# Tuning a nanobody against the toxin RelE

The target is the bacterial addiction module toxin RelE: MDVVLSKNATKQFNRLPKTEQSKIRKKLIILKEDPYSGKQLSGNLNGLFSFKTWPFRIIYEINKKKKRVEVSKIAHRQGAYRN

The starting nanobody, numbered sequentially rather than by an antibody scheme: QVQLVESGGGLVQAGGSLRLSCAVSGRISSTYAAGWFRQAPGKEREFVATITGSGGDTLYADSVKGRFTISRDTAKNMVFLQMNSLKIEDTALYYCAVDDRDAGDFYYAWFAFKYWGQGTQVTVSS

Structure prediction before any mutation:
């Protein structure tokens, strides 16, 4: 399943130090092979998933119709669930 | 089969300008996303600029914003990177990449682009 990033997630990824980018890259490859690897969220975040890569979280949803993972945010865990 | 050929690299003094070109050939949809990426010796490949396929929306790395401009000529199947105010830190092998899978308003991470060129060397001297 393809993995794509929102404009916001792309900016967040590209601003990370390269060591953090390398860790995130590995996690995105895992999501490509197994989109359900993350924790399914509930409440006002229902339909989203969170995949941990300390100290950051990858927030995404699975678009079954287009067969792709859509990453909306790559953020520090304290702010990942806001907005 | 899609082929990408970069050109326009070379040796330039700091503060100078170069324009990189990427010729796209083969079977590809008319609405492909494109990007420029670079790799300096001993470093990992990094994002420079991207342009979306459908809307032509652009994103730049903070280190090049305001100095570099990505553009596309769809009639000639060419992708360009105008590089102004070049710095020694811009020295790298520059790669063009494209992807024609429907991403809508989404972006491919640099490591996920489907088609890649061989790269063109840019060397900035003091």
């Amino acid at each position: 399943m393809d993995v794509v990033l929102s404009k916001n997630a792309t900016k967040q990824f590209n601003r990370l130090p390269k060591t953090e980018q390398s860790k995130i890259r590995k996690k995105l490859i895992i999501l490509k092979e197994d989109p359900y690897s993350g924790k399914q969220l509930s409440g006002n975040l229902n339909g989203l998933f969170s995949f941990k890569t300390w100290p950051f979280r990858i927030i995404y949803e699975i678009n079954k119709k287009k067969k792709r993972v859509e990453v909306s945010k790559i953020a520090h865990r304290q702010g990942a669930y806001r907005n | 089969q899609v082929q990408l050929v970069e050109s326009g690299g070379g040796l330039v003094q700091a503060g100078g300008s170069l324009r990189l070109s990427c010729a796209v050939s083969g079977r590809i949809s008319s609405t492909y996303a494109a990007g420029w990426f670079r790799q300096a010796p001993g470093k990992e490949r990094e994002f420079v600029a991207t342009i979306t396929g459908s809307g032509g929306d652009t994103l730049y790395a903070d280190s090049v914003k305001g100095r570099f401009t990505i553009s596309r000529d769809t009639a000639k199947n060419m992708v360009f990177l105008q590089m102004n105010s070049l710095k020694i830190e811009d020295t790298a092998l520059y790669y063009c990449a494209v992807d024609d899978r429907d991403a809508g308003d989404f972006y491919y991470a640099w490591f996920a682009f489907k088609y890649w060129g061989q790269g063109t060397q840019v060397t900035v001297s003091s």

Every structure and effect reported here is computed, not measured.

1. Is it true that L59Y with R101K binds more poorly than the starting design? Yes, it is predicted to. Binder L59, in CDR2, lies against target K7, T10 and K11, while R101, in CDR3, forms a salt bridge with target D2. The variant has no reliable pose, so the cause is unclear. The starting sequence remains the working design.

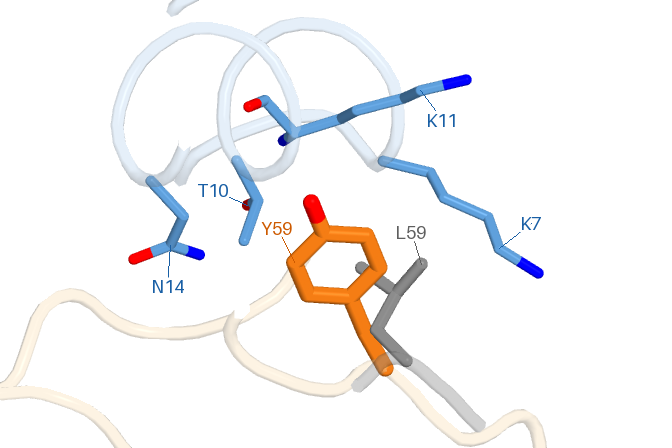
L59Y beside target K7, T10, K11 and N14, with the old side chain gray, the new one orange and target residues blue. In every panel, a dashed line is a polar contact in that particular model; the description keeps to bonds found in a majority of the models.

2. Is D57Y with L59Q predicted to make a better binder? No, a far worse one. Binder D57, also in CDR2, pairs with target K7. Tyrosine removes that negative charge, and glutamine puts a polar group in place of leucine. Either could matter, but the pose is too uncertain to tell.

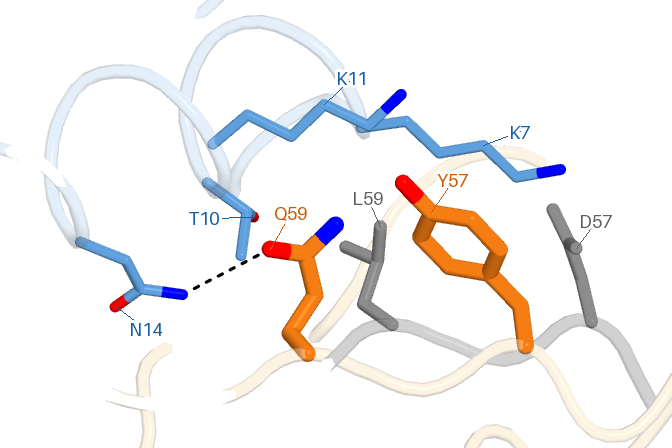
D57Y and L59Q near target K7, T10, K11 and N14.

3. Do L59R and F111L strengthen predicted binding? No, they weaken it greatly. Arginine brings positive charge toward target K7 and K11, and leucine replaces a CDR3 ring that rests on target R25 and L28. Again no dependable pose emerges, and the working design stands.

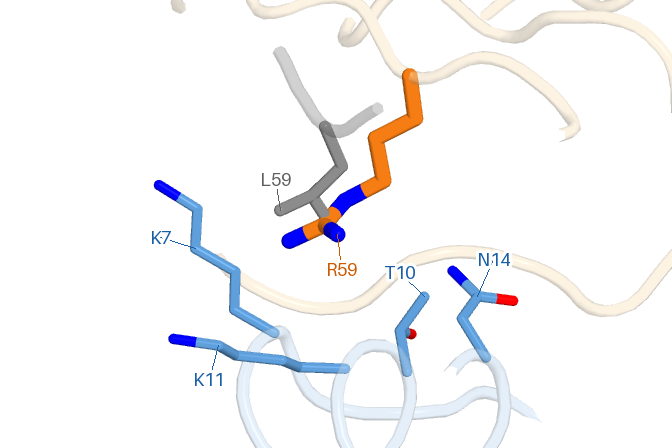
L59R near target K7, T10, K11 and N14.

4. Does A33Q with A109L bind more poorly than the working design? No, it is predicted to bind far more strongly. In CDR3, A109 only grazes target L5, whereas leucine packs against both L5 and F13, plausibly filling a hydrophobic gap. Binder Y108 also gains a hydrogen bond to target D2, though F111 leaves target L28. Position 33, in CDR1, makes no lasting contact either way. Both substitutions carry forward.

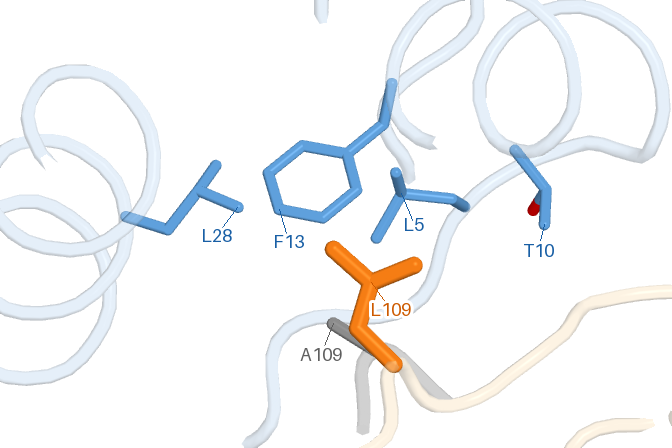
A109L among target L5, T10, F13 and L28.

5. Is the L59R and A103T variant predicted to be the better binder? No, it is far worse. In CDR3, threonine improves on alanine's faint contacts, packing against target V4 while its backbone bonds to R68. But R59 gives up target K7, T10 and K11 and merely brushes N14. Binder D57 loses its salt bridge too, and F47 leaves target N14. Arginine may be a poor fit among those lysines.

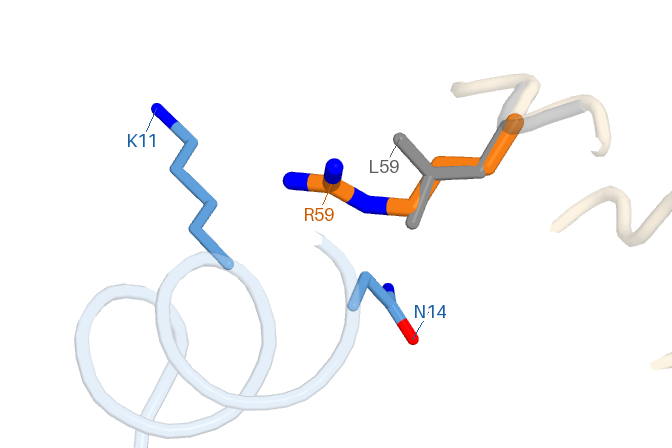
L59R near target K11 and N14, with the old binder laid onto the new pose.

6. Is L109N expected to bind more strongly? No, far more weakly. Asparagine is close to leucine in size, but it only skims target L5, F13 and L28. Binder W110 reaches target F13 without making up the loss. This lone substitution suggests that the patch needs a nonpolar partner.

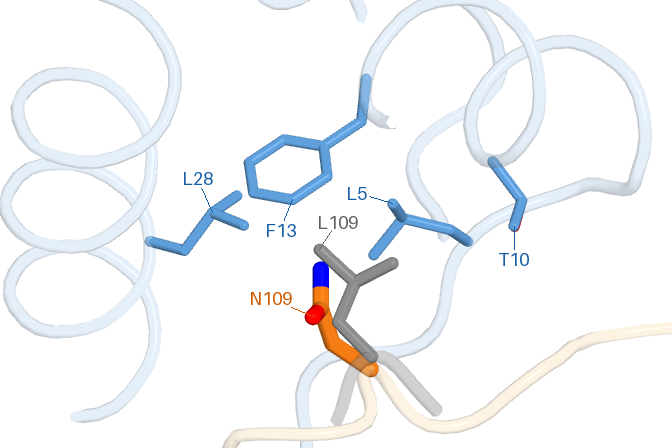
L109N among target L5, T10, F13 and L28.

7. Is it true that Y107N weakens binding? Yes, the predicted loss is large. This CDR3 position keeps its backbone hydrogen bond with target L5, but the packing against S6, K7 and T10 goes with the ring. Binder D57 and L59 also stop packing against target K7, so the tyrosine may help hold that lysine in place.

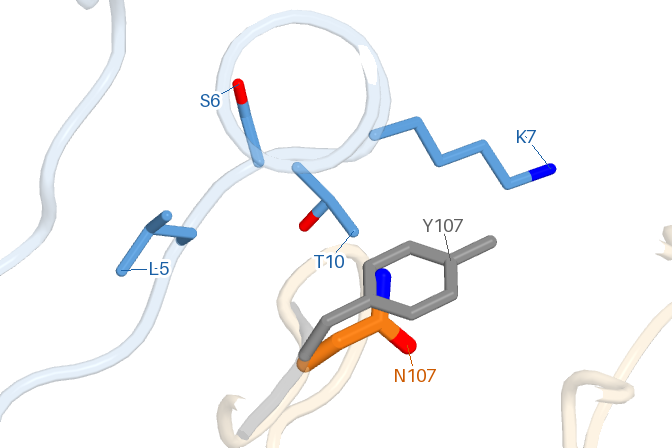
Y107N beside target L5, S6, K7 and T10.

8. Is Y107F with L109I predicted to be an improvement? No, it is worse. Phenylalanine keeps the backbone bond and the contacts with target S6 and K7, but loses T10. Isoleucine still meets target L5 and F13. The missing hydroxyl or the altered branching could be responsible, and this round cannot separate them.

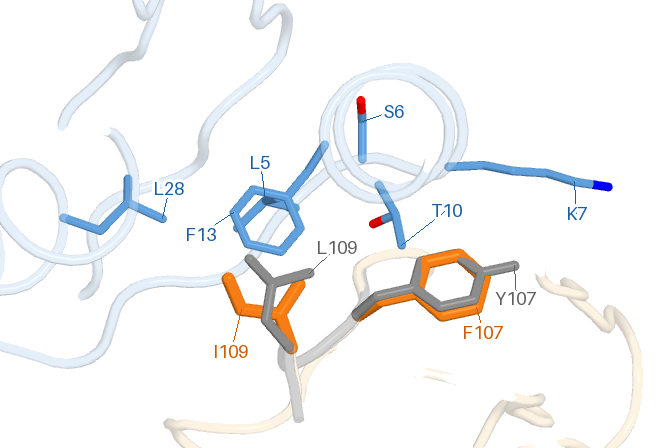
Y107F and L109I with target L5, S6, K7, T10, F13 and L28.

9. Do T52N and F106Y give a stronger binder? Yes, stronger by prediction. In CDR3, tyrosine keeps phenylalanine's packing against target V4, L5, S6 and E70, and adds a hydrogen bond to E70. That bond is a plausible source of the gain, although N52 in CDR2, which makes no steady contact, could contribute indirectly. Binder Y107 slips off target S6. Both substitutions join the working design.

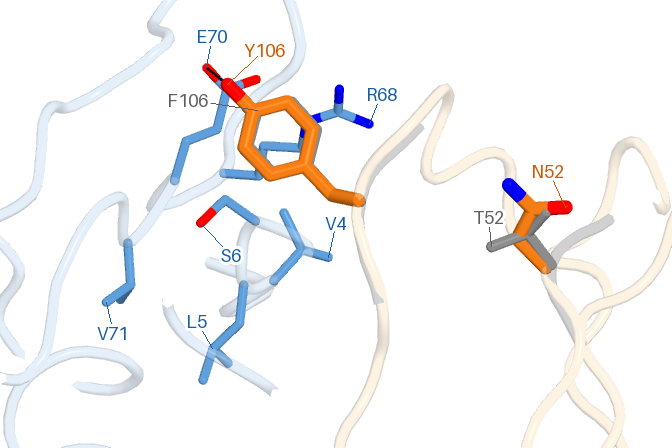
F106Y and T52N, shown with target V4, L5, S6, R68, E70 and V71.

10. Does Y106S with L109H bind more poorly than the working design? Yes, far more poorly in the prediction. Serine retains little of the ring's contact, and histidine leaves target L5 and F13 for D2 and V4. The pose shifts, breaking binder Y107's backbone bond to target L5 and binder D62's salt bridge with target R15. The two replaced residues probably helped seat the loop.

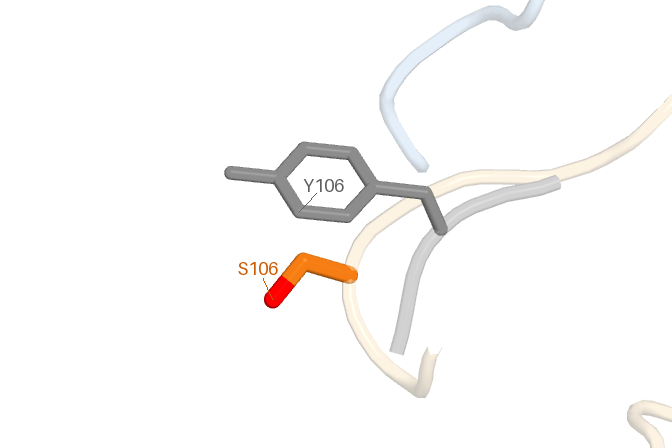
Y106S with the old binder laid onto the new pose, and no target residue near enough to draw.

11. Is D57Y with L109V predicted to be the better binder? No, it is much worse. Valine is shorter than leucine but still reaches target L5 and F13. The more visible change is at binder position 57, where tyrosine loses both the packing and the salt bridge with target K7.

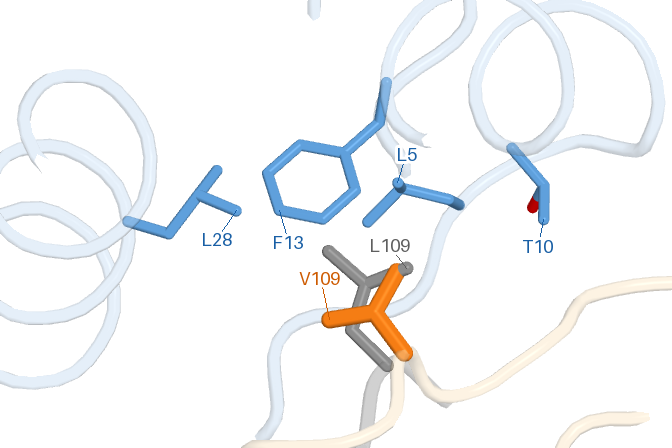
L109V among target L5, T10, F13 and L28.

12. Does D57Y alone strengthen binding? No, predicted binding is far weaker. Aspartate offers target K7 an opposite charge, while tyrosine finds no stable contact at all. This substitution is enough for a large loss, most likely through the broken salt bridge, which leaves valine's part in the previous round unresolved.

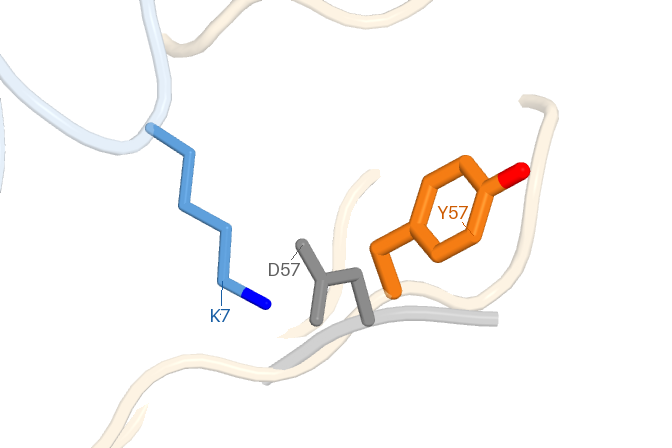
D57Y beside target K7.

13. Is it true that L59S with F111W binds more poorly? Yes, by a wide predicted margin. Tryptophan keeps the contacts with target F13 and R25 and adds L28. Serine trades leucine's packing along target K7, T10 and K11 for a hydrogen bond to N14. Binder D62 and D102 also lose their bonds to target R15 and R68, respectively. The lost packing is a reasonable suspect, but tryptophan's bulk may share the blame.

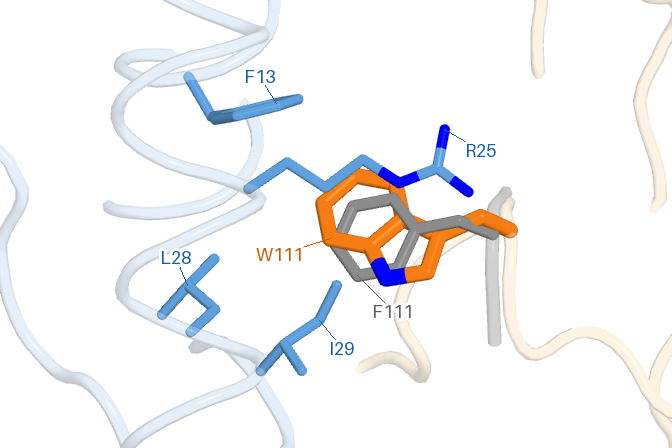
F111W beside target F13, R25, L28 and I29.

14. Is Y106W with L109G predicted to bind better? No, far worse. Tryptophan covers the same target residues as tyrosine but lacks the hydrogen bond to E70. Glycine has no side chain to offer target L5 and F13. Emptying that patch probably hurts, consistent with L109N, though both substitutions remove something.

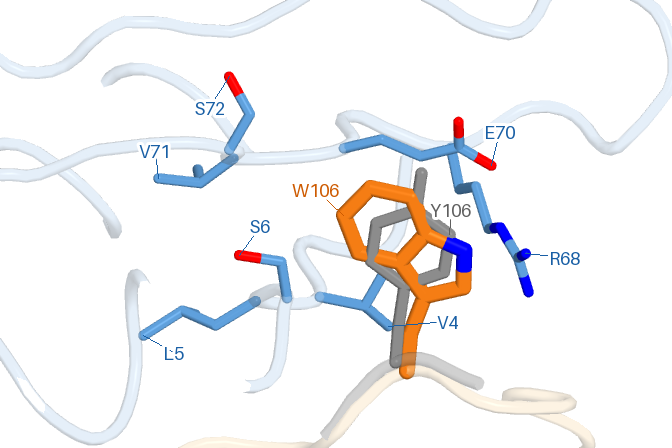
Y106W with target V4, L5, S6, R68, E70, V71 and S72.

15. Is R101G expected to be a stronger binder? No, it binds about as well. Glycine gives up the salt bridge with target D2, but also removes a positive charge from near target K32. The effects may cancel, or the bridge may simply be worth little. The working design keeps R101.

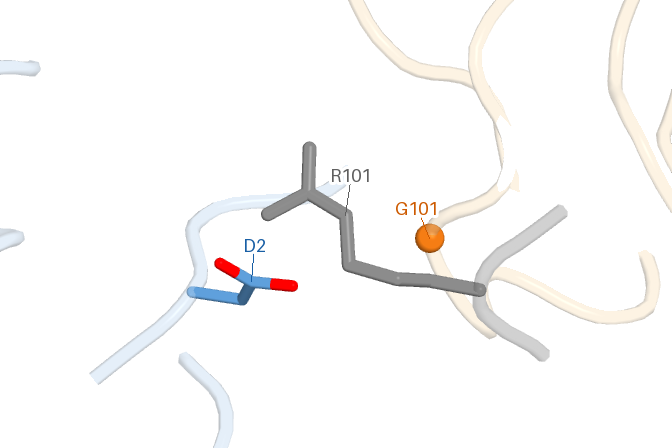
R101G beside target D2.

16. Does Y107T bind more poorly than the working design? Yes, it is predicted to be much weaker. Tyrosine lies across target K7 and T10, and the threonine variant has no trustworthy pose. As with asparagine, a small polar side chain seems unable to replace the ring.

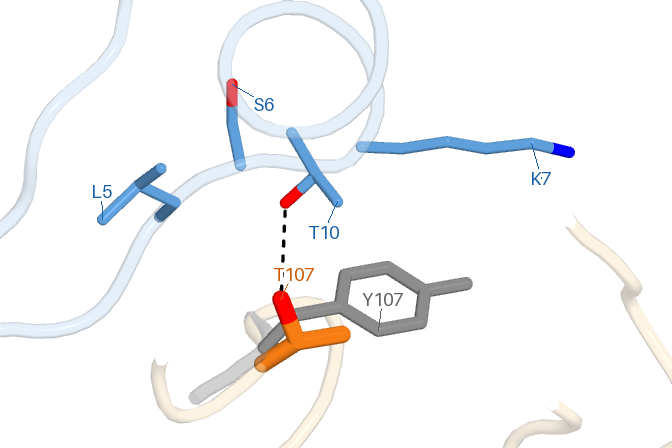
Y107T near target L5, S6, K7 and T10.

17. Is N52S with Y106G predicted to be the better binder? No, it is worse. Position 52 still makes no steady contact. Glycine loses the ring's packing and its bond to target E70, keeping only a faint touch on L5. Binder D102 gains a salt bridge with target R68 and A103 settles against target V4, which may soften the loss.

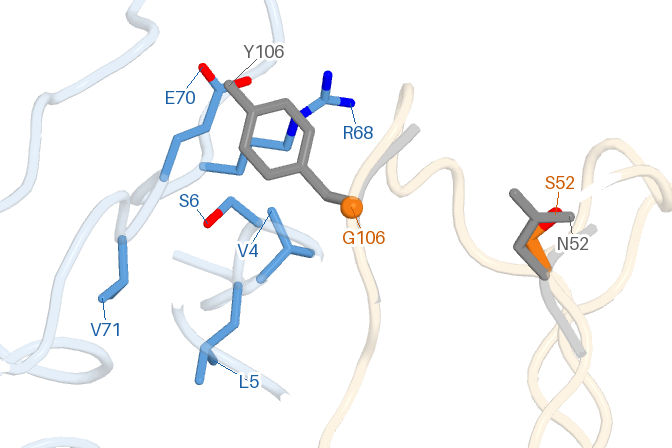
Y106G and N52S, shown with target V4, L5, S6, R68, E70 and V71.

18. Does A103I give a stronger binder? Yes, it is predicted to. Alanine hardly reaches target V4 and R68, whereas isoleucine packs against V4, a natural hydrophobic match and the likely reason for the gain. Binder Y107 also regains target S6, and R101 no longer sits close to target K32. The working design takes on I103.

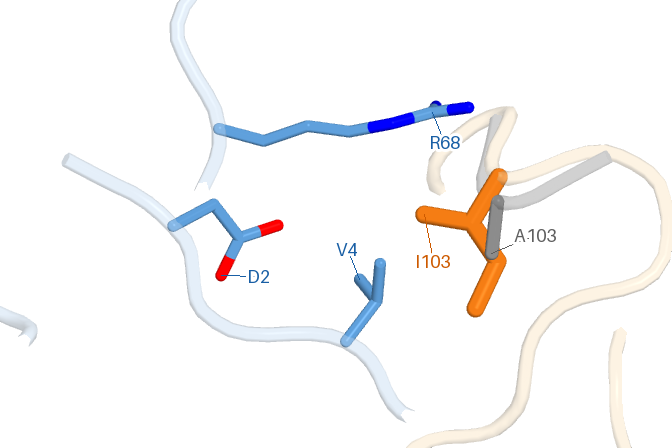
A103I beside target D2, V4 and R68.

19. Is it true that D102E with Y107I binds more poorly? Yes, the predicted drop is large. Binder D102 bonds to target R68 through the backbone, and Y107 covers target S6, K7 and T10. The variant's pose is too uncertain to explain the result, though losing the ring fits earlier rounds. Neither substitution is kept.

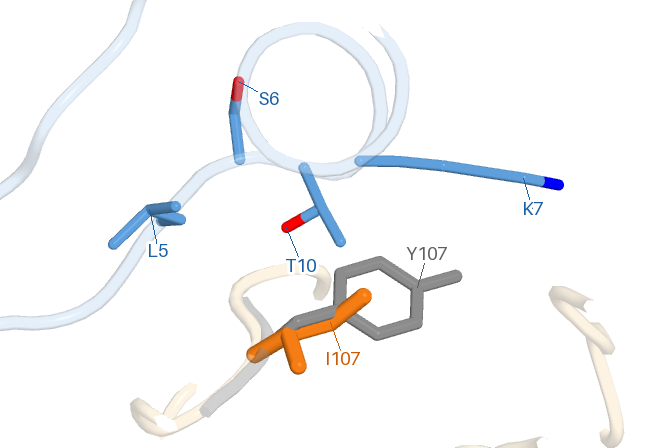
Y107I near target L5, S6, K7 and T10.

The best design comes from round 18 and carries A33Q, T52N, A103I, F106Y and A109L. It has a confidently modelled interface and is predicted to bind far better than the start.

Its sequence is: QVQLVESGGGLVQAGGSLRLSCAVSGRISSTYQAGWFRQAPGKEREFVATINGSGGDTLYADSVKGRFTISRDTAKNMVFLQMNSLKIEDTALYYCAVDDRDIGDYYYLWFAFKYWGQGTQVTVSS

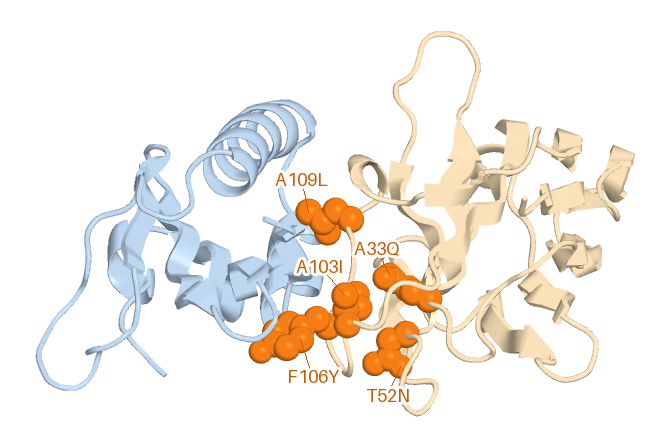
The final complex, with the target pale blue, the binder pale orange and side chains that differ from the start as orange spheres.

What does RelE want from a binder? The predictions favor a CDR3 that covers the target's N-terminal strand and the neighboring helix. That means leucine at binder position 109 against target L5 and F13, and isoleucine at 103 against target V4. They also favor tyrosines at 106, bonding to target E70, and at 107, lying over target S6, K7 and T10 with its backbone paired to L5.

In CDR2, the predictions favor aspartate at 57 for target K7, and leucine at 59 along target K7, T10 and K11, although 59 is never changed alone. Binder R101 looks dispensable, and the contributions of Q33 and N52 remain unknown. The changes to avoid are removing the charge at 57, making 109 polar or tiny, and replacing the rings at 106 and 107 with small side chains.